User: The target is the extradiol ring-cleavage dioxygenase LigAB LigA subunit domain-containing protein from Pseudomonadota.

Target sequence: MSRRDLEKFLFRFDKEPDLQAAFAEAPEKAFAAFDLSEAEVAVLAARDVATLYEWGLHPLLIRNFAGTVGVRYVGEYRRRGLT

Starting nanobody sequence: EVQLVESGGGLVQAGGSLRLFCAASGFKFRFYVAAWLRQAPGKRREWVADINPTGITNYADSVKDRFTISRDNAKNTVSLQMNSLKPEDTAIYFCARLMPGRVGLSYTDEDVYDYWGQGTQVTVSS

Predicted starting complex, target first:
Amino acid sequence: MSRRDLEKFLFRFDKEPDLQAAFAEAPEKAFAAFDLSEAEVAVLAARDVATLYEWGLHPLLIRNFAGTVGVRYVGEYRRRGLT
Amino acid sequence: EVQLVESGGGLVQAGGSLRLFCAASGFKFRFYVAAWLRQAPGKRREWVADINPTGITNYADSVKDRFTISRDNAKNTVSLQMNSLKPEDTAIYFCARLMPGRVGLSYTDEDVYDYWGQGTQVTVSS
Repeated sequence: MSRRDLEKFLFRFDKEPDLQAAFAEAPEKAFAAFDLSEAEVAVLAARDVATLYEWGLHPLLIRNFAGTVGVRYVGEYRRRGLT
Repeated sequence: EVQLVESGGGLVQAGGSLRLFCAASGFKFRFYVAAWLRQAPGKRREWVADINPTGITNYADSVKDRFTISRDNAKNTVSLQMNSLKPEDTAIYFCARLMPGRVGLSYTDEDVYDYWGQGTQVTVSS
């Protein structure tokens, strides 16, 4: 149930420069069009990619988000490299 | 209009405690990394502590285990509990907002903060 708009946000974030700019300047404006929980907005605003992964978000969505906001997603690559 | 207002500064003897507060208005402060920085006489502004939207905290080595940063999202405030104060903690303490686009970078450079309070003086006597 509750992760559907988070997935929409991450998908659109990857494709929409205006959403990326809004997030970088004023996160509340970027979130306004999405039905995100308090926990979801906090995790996005913190760039907490590890929690996004633990919540089961698609790894490509997380990787693209991390790349755009400048956060290294090292844990996922190391885990995948071991398998 | 974005505003940050610090309070709680004052004069205290070495070994004492103070609690600083920062009240935010004009934006959703809970979505931002908040920081405390300080400026001692004749020195550059130095980063002290920060707290992110999920409550994760970081501290400068010089204040670790003595200072605690916390936030109250319902009140849009951040605070700094300062224990075991030393004369070298004497400074003007500033509350600052990290630019959202700078999350994940080094927070010790004052250029990554876009809004500042006016500062509150903390003086620790021997």

All structures and effects described here are computed predictions, evaluated where the two proteins meet, rather than measurements.

What does G101S do to the binder?

Model: Gly101, in CDR3, makes a backbone-to-backbone hydrogen bond with target Ala24. With serine, predicted affinity rises sharply, and this variant becomes the running best. The bond persists while binder Lys28 loses its hold on target Glu28, so the contacts don't explain the gain. Serine may steady the loop, being less flexible than glycine but still small.

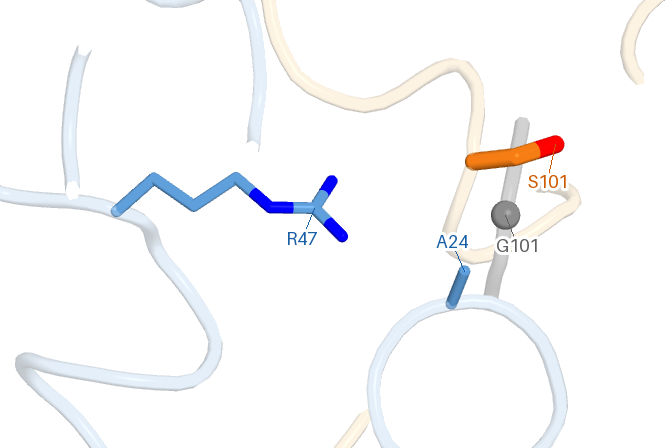
G101S beside target Ala24 and Arg47, with the old side chain gray, the new one orange and target residues blue. Each close-up shows one of several predicted models, with close polar atoms joined by dashes; the text goes by what most predictions agree on, which may be fewer bonds.

User: What about adding K28S and L105G?

Model: Binder Lys28, in CDR1, now only grazes target Glu28, and Leu105, in CDR3, has no lasting contact. The variant is expected to be a stronger binder, and both substitutions carry forward. Neither new residue settles against the target, and binder Pro100 stops packing against target Ala24. The contacts offer no explanation, and neither substitution can take the credit alone.

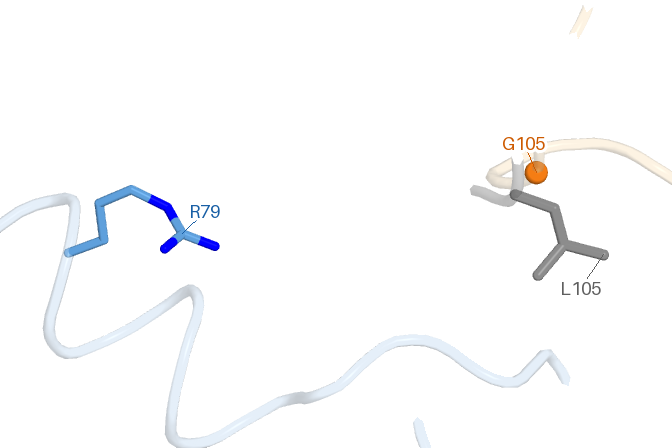
L105G shown with target Arg79.

User: And Y32S with S101V?

Model: Tyr32, in CDR1, rests against target Pro27 and Glu28 and hydrogen-bonds to the latter, while binder Ser101 holds the backbone bond to target Ala24. Predicted affinity falls steeply, so the running best stands. The variant cannot be placed reliably on the target. Losing the aromatic ring, crowding the loop with a branched valine, or both could be responsible.

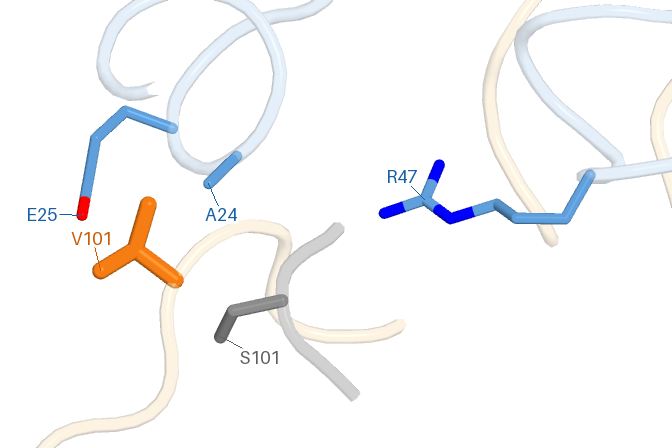
S101V overlaid on the earlier design's pose, near target Ala24, Glu25 and Arg47.

User: How does P100W fare?

Model: Pro100, in CDR3, touches target Pro27 and bonds through its backbone to target Arg47. Predicted affinity is essentially unchanged, and proline stays. Tryptophan keeps that bond, spreads over target Phe23, Ala26, Pro27, Ala45 and Arg47, and hydrogen-bonds to the Phe23 backbone. Binder Phe31 also reaches target Pro27, but binder Ser101 loses its bond to target Ala24, which may cancel the benefit of the extra packing.

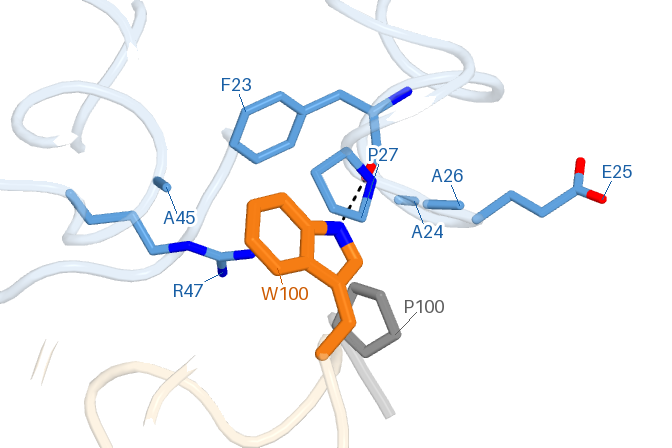
P100W among target Phe23, Ala26, Pro27, Ala45 and Arg47.

User: What happens with T54I?

Model: Thr54, in CDR2, lies against Ala42 and Val43 on a target helix. The variant is expected to be a much weaker binder than the running best. Isoleucine keeps both contacts and extends to target Ala46 and Asp48. Replacing a small hydroxyl-bearing side chain with a larger hydrocarbon near a charged aspartate may cost more than the added contact returns.

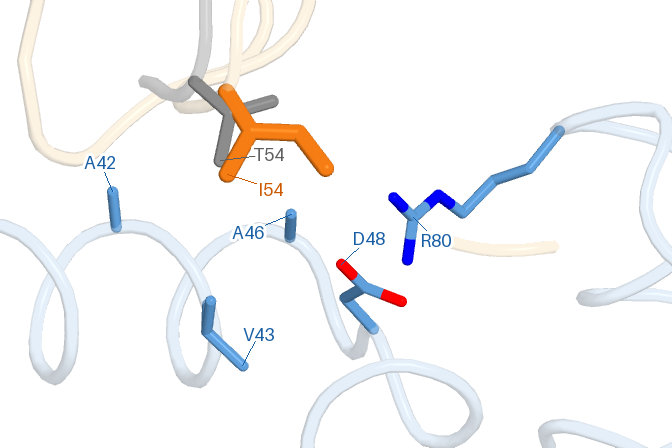
T54I with target Ala42, Val43, Ala46 and Asp48.

User: And Y32V?

Model: Binder Tyr32 supplies packing against target Pro27 and Glu28, plus the hydrogen bond to Glu28. With valine, predicted affinity falls a long way, and tyrosine is retained. Valine makes no consistent contact with the target, probably because it has neither the ring's reach nor its hydroxyl.

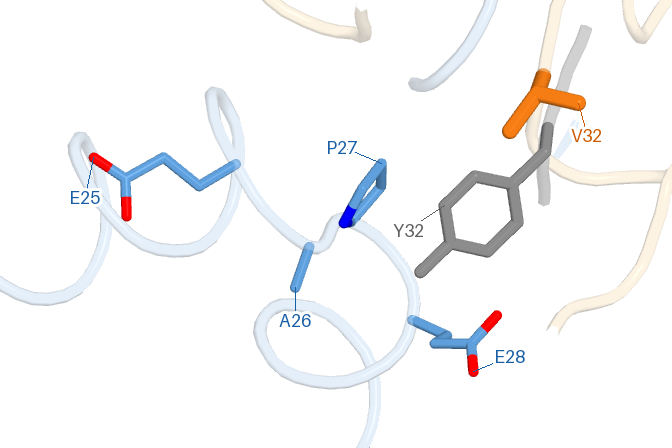
Y32V opposite target Glu25, Ala26, Pro27 and Glu28.

User: What does F27Y do?

Model: Phe27, in CDR1, only brushes target Glu28. A far weaker binder is expected, so the substitution is dropped. Tyrosine touches Glu28 just as lightly. Elsewhere, binder Ser28 and Phe31 gain packing against target Glu28 and Pro27 respectively, and binder Arg30 forms a salt bridge with target Glu38. These gains don't account for the result; perhaps the added hydroxyl disturbs how CDR1 folds.

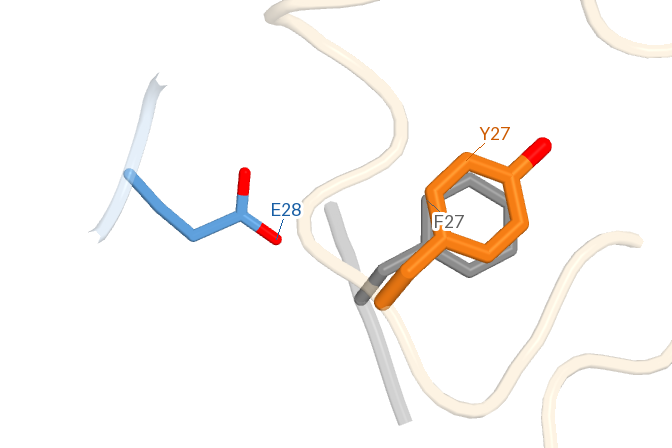
F27Y next to target Glu28.

User: How about F31V together with P100M?

Model: The binder's Phe31, in CDR1, nestles against the target's Glu28, Phe31 and Val41, and binder Pro100 meets target Pro27 and Arg47. Predicted affinity falls, and neither substitution is kept. The binder moves, with valine now against target Pro27, Glu28 and Ala45, and methionine against target Phe23, Ala24 and Pro27, its backbone still bonded to Arg47. Binder Tyr32 lets go of target Glu28, and binder Ser101 loses its backbone bond. Either substitution could have unseated these neighbours.

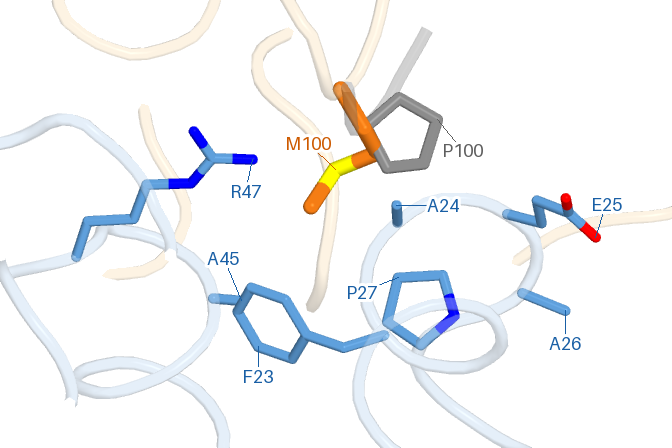
P100M with target Phe23, Ala24, Pro27 and Arg47.

User: What follows from P53V?

Model: Pro53, in CDR2, sits on a helical patch formed by target Ala42, Ala45 and Ala46. Predicted affinity falls heavily, leaving the running best in place. No dependable binding arrangement emerges. Proline's compact ring probably both fits this shallow alanine surface and holds the loop in shape.

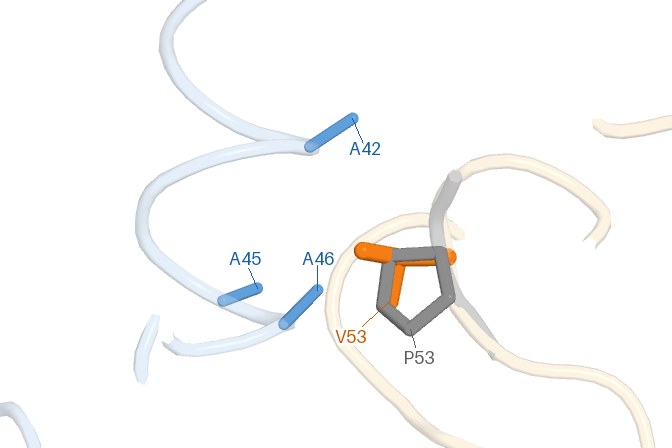
P53V superimposed on the earlier design's pose, with target Ala42, Ala45 and Ala46.

User: And T54N?

Model: Binder Thr54 contacts target Ala42 and Val43. This variant is expected to be a much weaker binder, so threonine remains. In an altered pose, asparagine leaves Ala42, touches target Val43 and Ala46, and hydrogen-bonds to target Asp48. Since polar asparagine and nonpolar isoleucine both do poorly, threonine's smaller size may be what suits this spot.

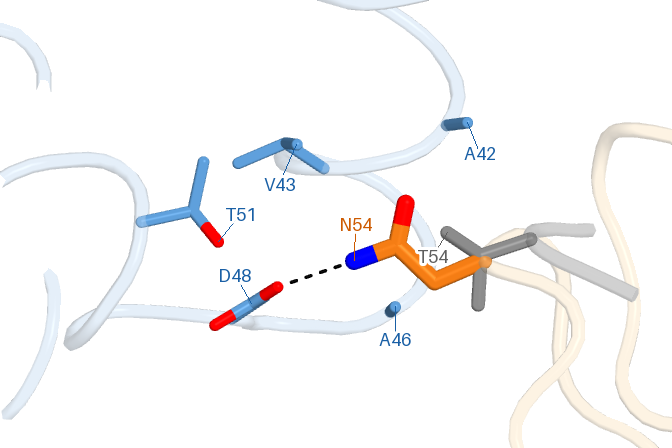
T54N near target Ala42, Val43, Ala46 and Asp48.

User: What about S101I?

Model: Binder Ser101 is linked, backbone to backbone, with target Ala24. Isoleucine makes predicted affinity fall sharply and is not adopted. The modelled binder finds no convincing position on the target. As may also be true of valine, a side chain that branches close to the backbone seems too bulky for this part of the loop.

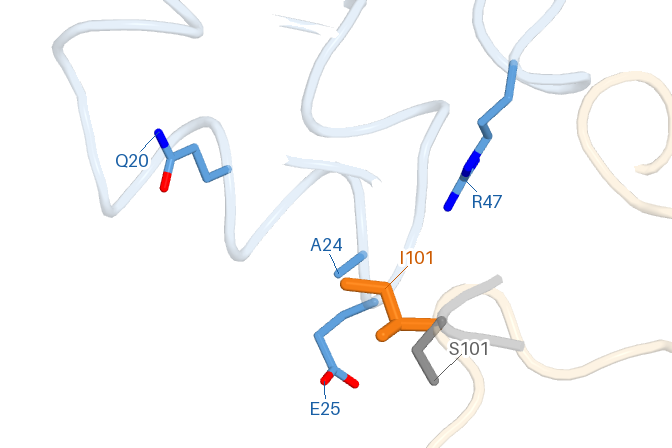
S101I placed on the earlier design's pose, beside target Gln20, Ala24, Glu25 and Arg47.

User: How does P100D compare?

Model: Binder Pro100 has its ring against target Pro27 and its backbone bonded to target Arg47. Predicted affinity falls far below that of the running best. Aspartate trades those contacts for a salt bridge with Arg47 and packing against target Ala24. As the binder repositions, its Phe31 gains target Ala45, but its Tyr32 loses packing against target Glu28 and its Ser101 loses the backbone bond. Given that tryptophan is tolerated, nonpolar contact with Pro27 may matter more here than pairing charges.

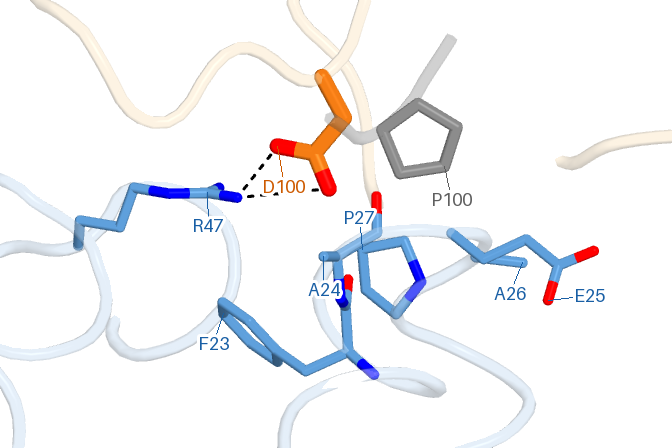
P100D alongside target Ala24, Pro27 and Arg47.

User: What if T54I comes with D109N?

Model: Binder Thr54 leans on target Ala42 and Val43, whereas Asp109, in CDR3, has no stable target contact. The pair is expected to give a far weaker binder and is set aside. Isoleucine again adds target Ala46 and Asp48, asparagine remains unengaged, and binder Ser28 gains packing and a backbone hydrogen bond with target Glu28. T54I causes a large drop alone, so it could well explain this one.

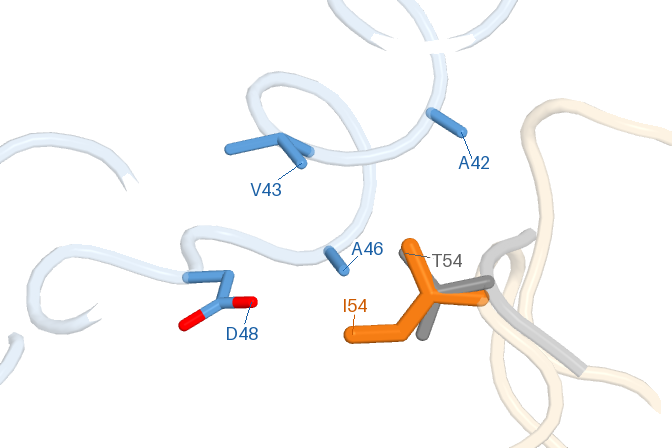
T54I facing target Ala42, Val43, Ala46 and Asp48.

User: What does R30L do?

Model: In the running best, Arg30 of CDR1 only skims target Glu38 and Val41. Predicted affinity rises, making this variant the new running best. Leucine packs against both of those helix residues. It probably fits the valine and the carbon stretch of the glutamate better than a long, mobile arginine does.

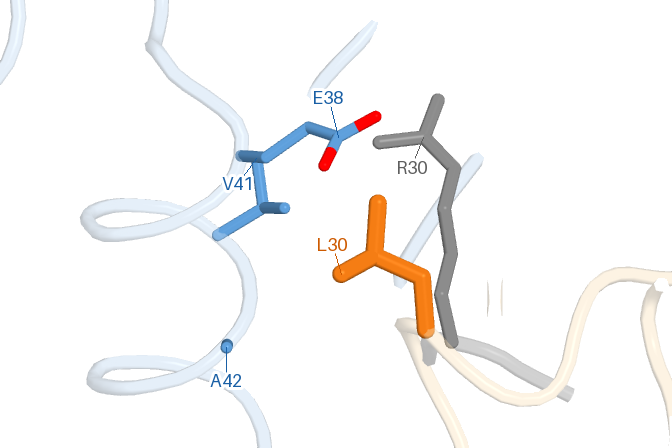
R30L beside target Glu38, Val41 and Ala42.

User: And L30R combined with S101G?

Model: Binder Leu30 covers target Glu38 and Val41, and binder Ser101 bonds to the backbone of target Ala24. Restoring both starting residues makes predicted affinity fall greatly, so leucine and serine stay. Arginine forms a salt bridge with Glu38 and glycine keeps the backbone bond, but the pose changes and binder Val103 comes away from target Arg47. Each reversal probably contributes, since the opposite substitutions each help individually.

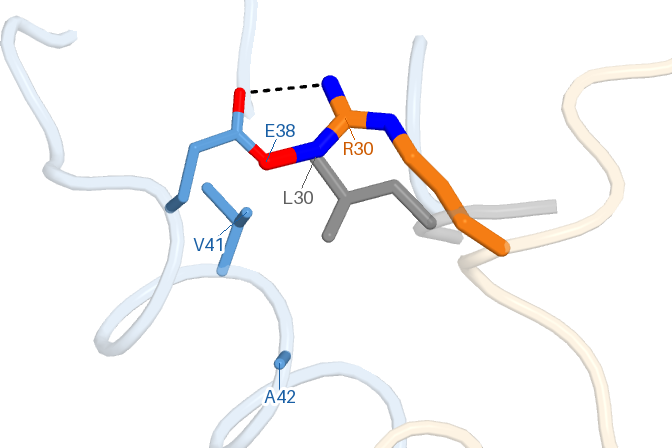
L30R with target Glu38, Val41 and Ala42.

User: How does N52W fare?

Model: Asn52, in CDR2, makes only glancing contact with target Ala46. The variant is expected to be a weaker binder, and the running best holds. Tryptophan does pack against Ala46, but the binder shifts, suggesting that making room for the large ring compromises the fit elsewhere.

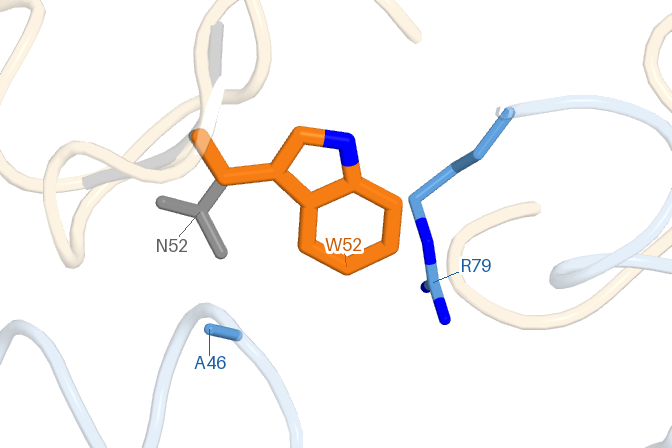
N52W with target Ala46 and Arg79, the old binder overlaid on the new pose.

User: What about F31R?

Model: The binder's Phe31 lies against Glu28, Phe31 and Val41 of the target. Predicted affinity falls steeply, and phenylalanine is kept. With arginine, the binder's placement becomes uncertain. A charged group is probably a poor match for this largely nonpolar patch, even with a glutamate nearby.

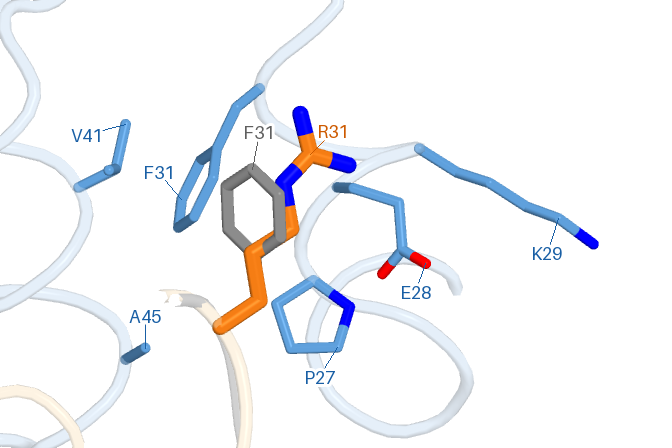
F31R laid over the earlier design's pose, with target Glu28, Phe31 and Val41.

User: Which variant ranks highest overall, and what does this target want from a binder?

Model: The variant carrying K28S, R30L, G101S and L105G ranks highest. Its interface is confidently predicted, and it is expected to be a much stronger binder than the starting design.

Final sequence: EVQLVESGGGLVQAGGSLRLFCAASGFSFLFYVAAWLRQAPGKRREWVADINPTGITNYADSVKDRFTISRDNAKNTVSLQMNSLKPEDTAIYFCARLMPSRVGGSYTDEDVYDYWGQGTQVTVSS

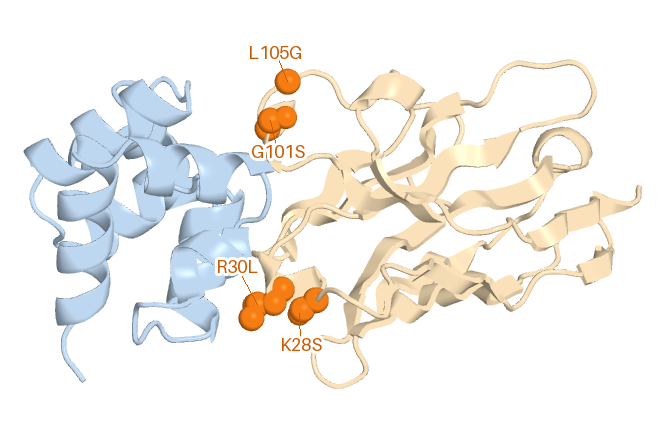
The whole final complex, with the target pale blue, the binder pale orange and side chains that differ from the start as orange spheres.

In the binder's CDR1, the predictions favor nonpolar and aromatic packing: leucine at 30 against target Glu38 and Val41, phenylalanine at 31 against target Glu28, Phe31 and Val41, and tyrosine at 32 to cover target Pro27 and hydrogen-bond to Glu28. In CDR2 they favor compact residues, with Pro53 and Thr54 lying along the target helix from Ala42 to Ala46.

In CDR3 they favor proline at 100, though tryptophan does about as well; both touch target Pro27 and keep a backbone bond to target Arg47. A small serine is preferred at 101, where the backbone bonds to target Ala24. Binder Val103 adds contact with Arg47, though no variant tests it, and binder Ser28 and Gly105 are supported only as a pair.

The predictions disfavor removing the rings at binder positions 31, 32 and 53, adding bulk at 52, 54 or 101, and placing aspartate at 100 or tyrosine at 27. Extra contacts alone are a poor guide, as several variants gain a salt bridge or hydrogen bond yet shift the pose and lose predicted affinity.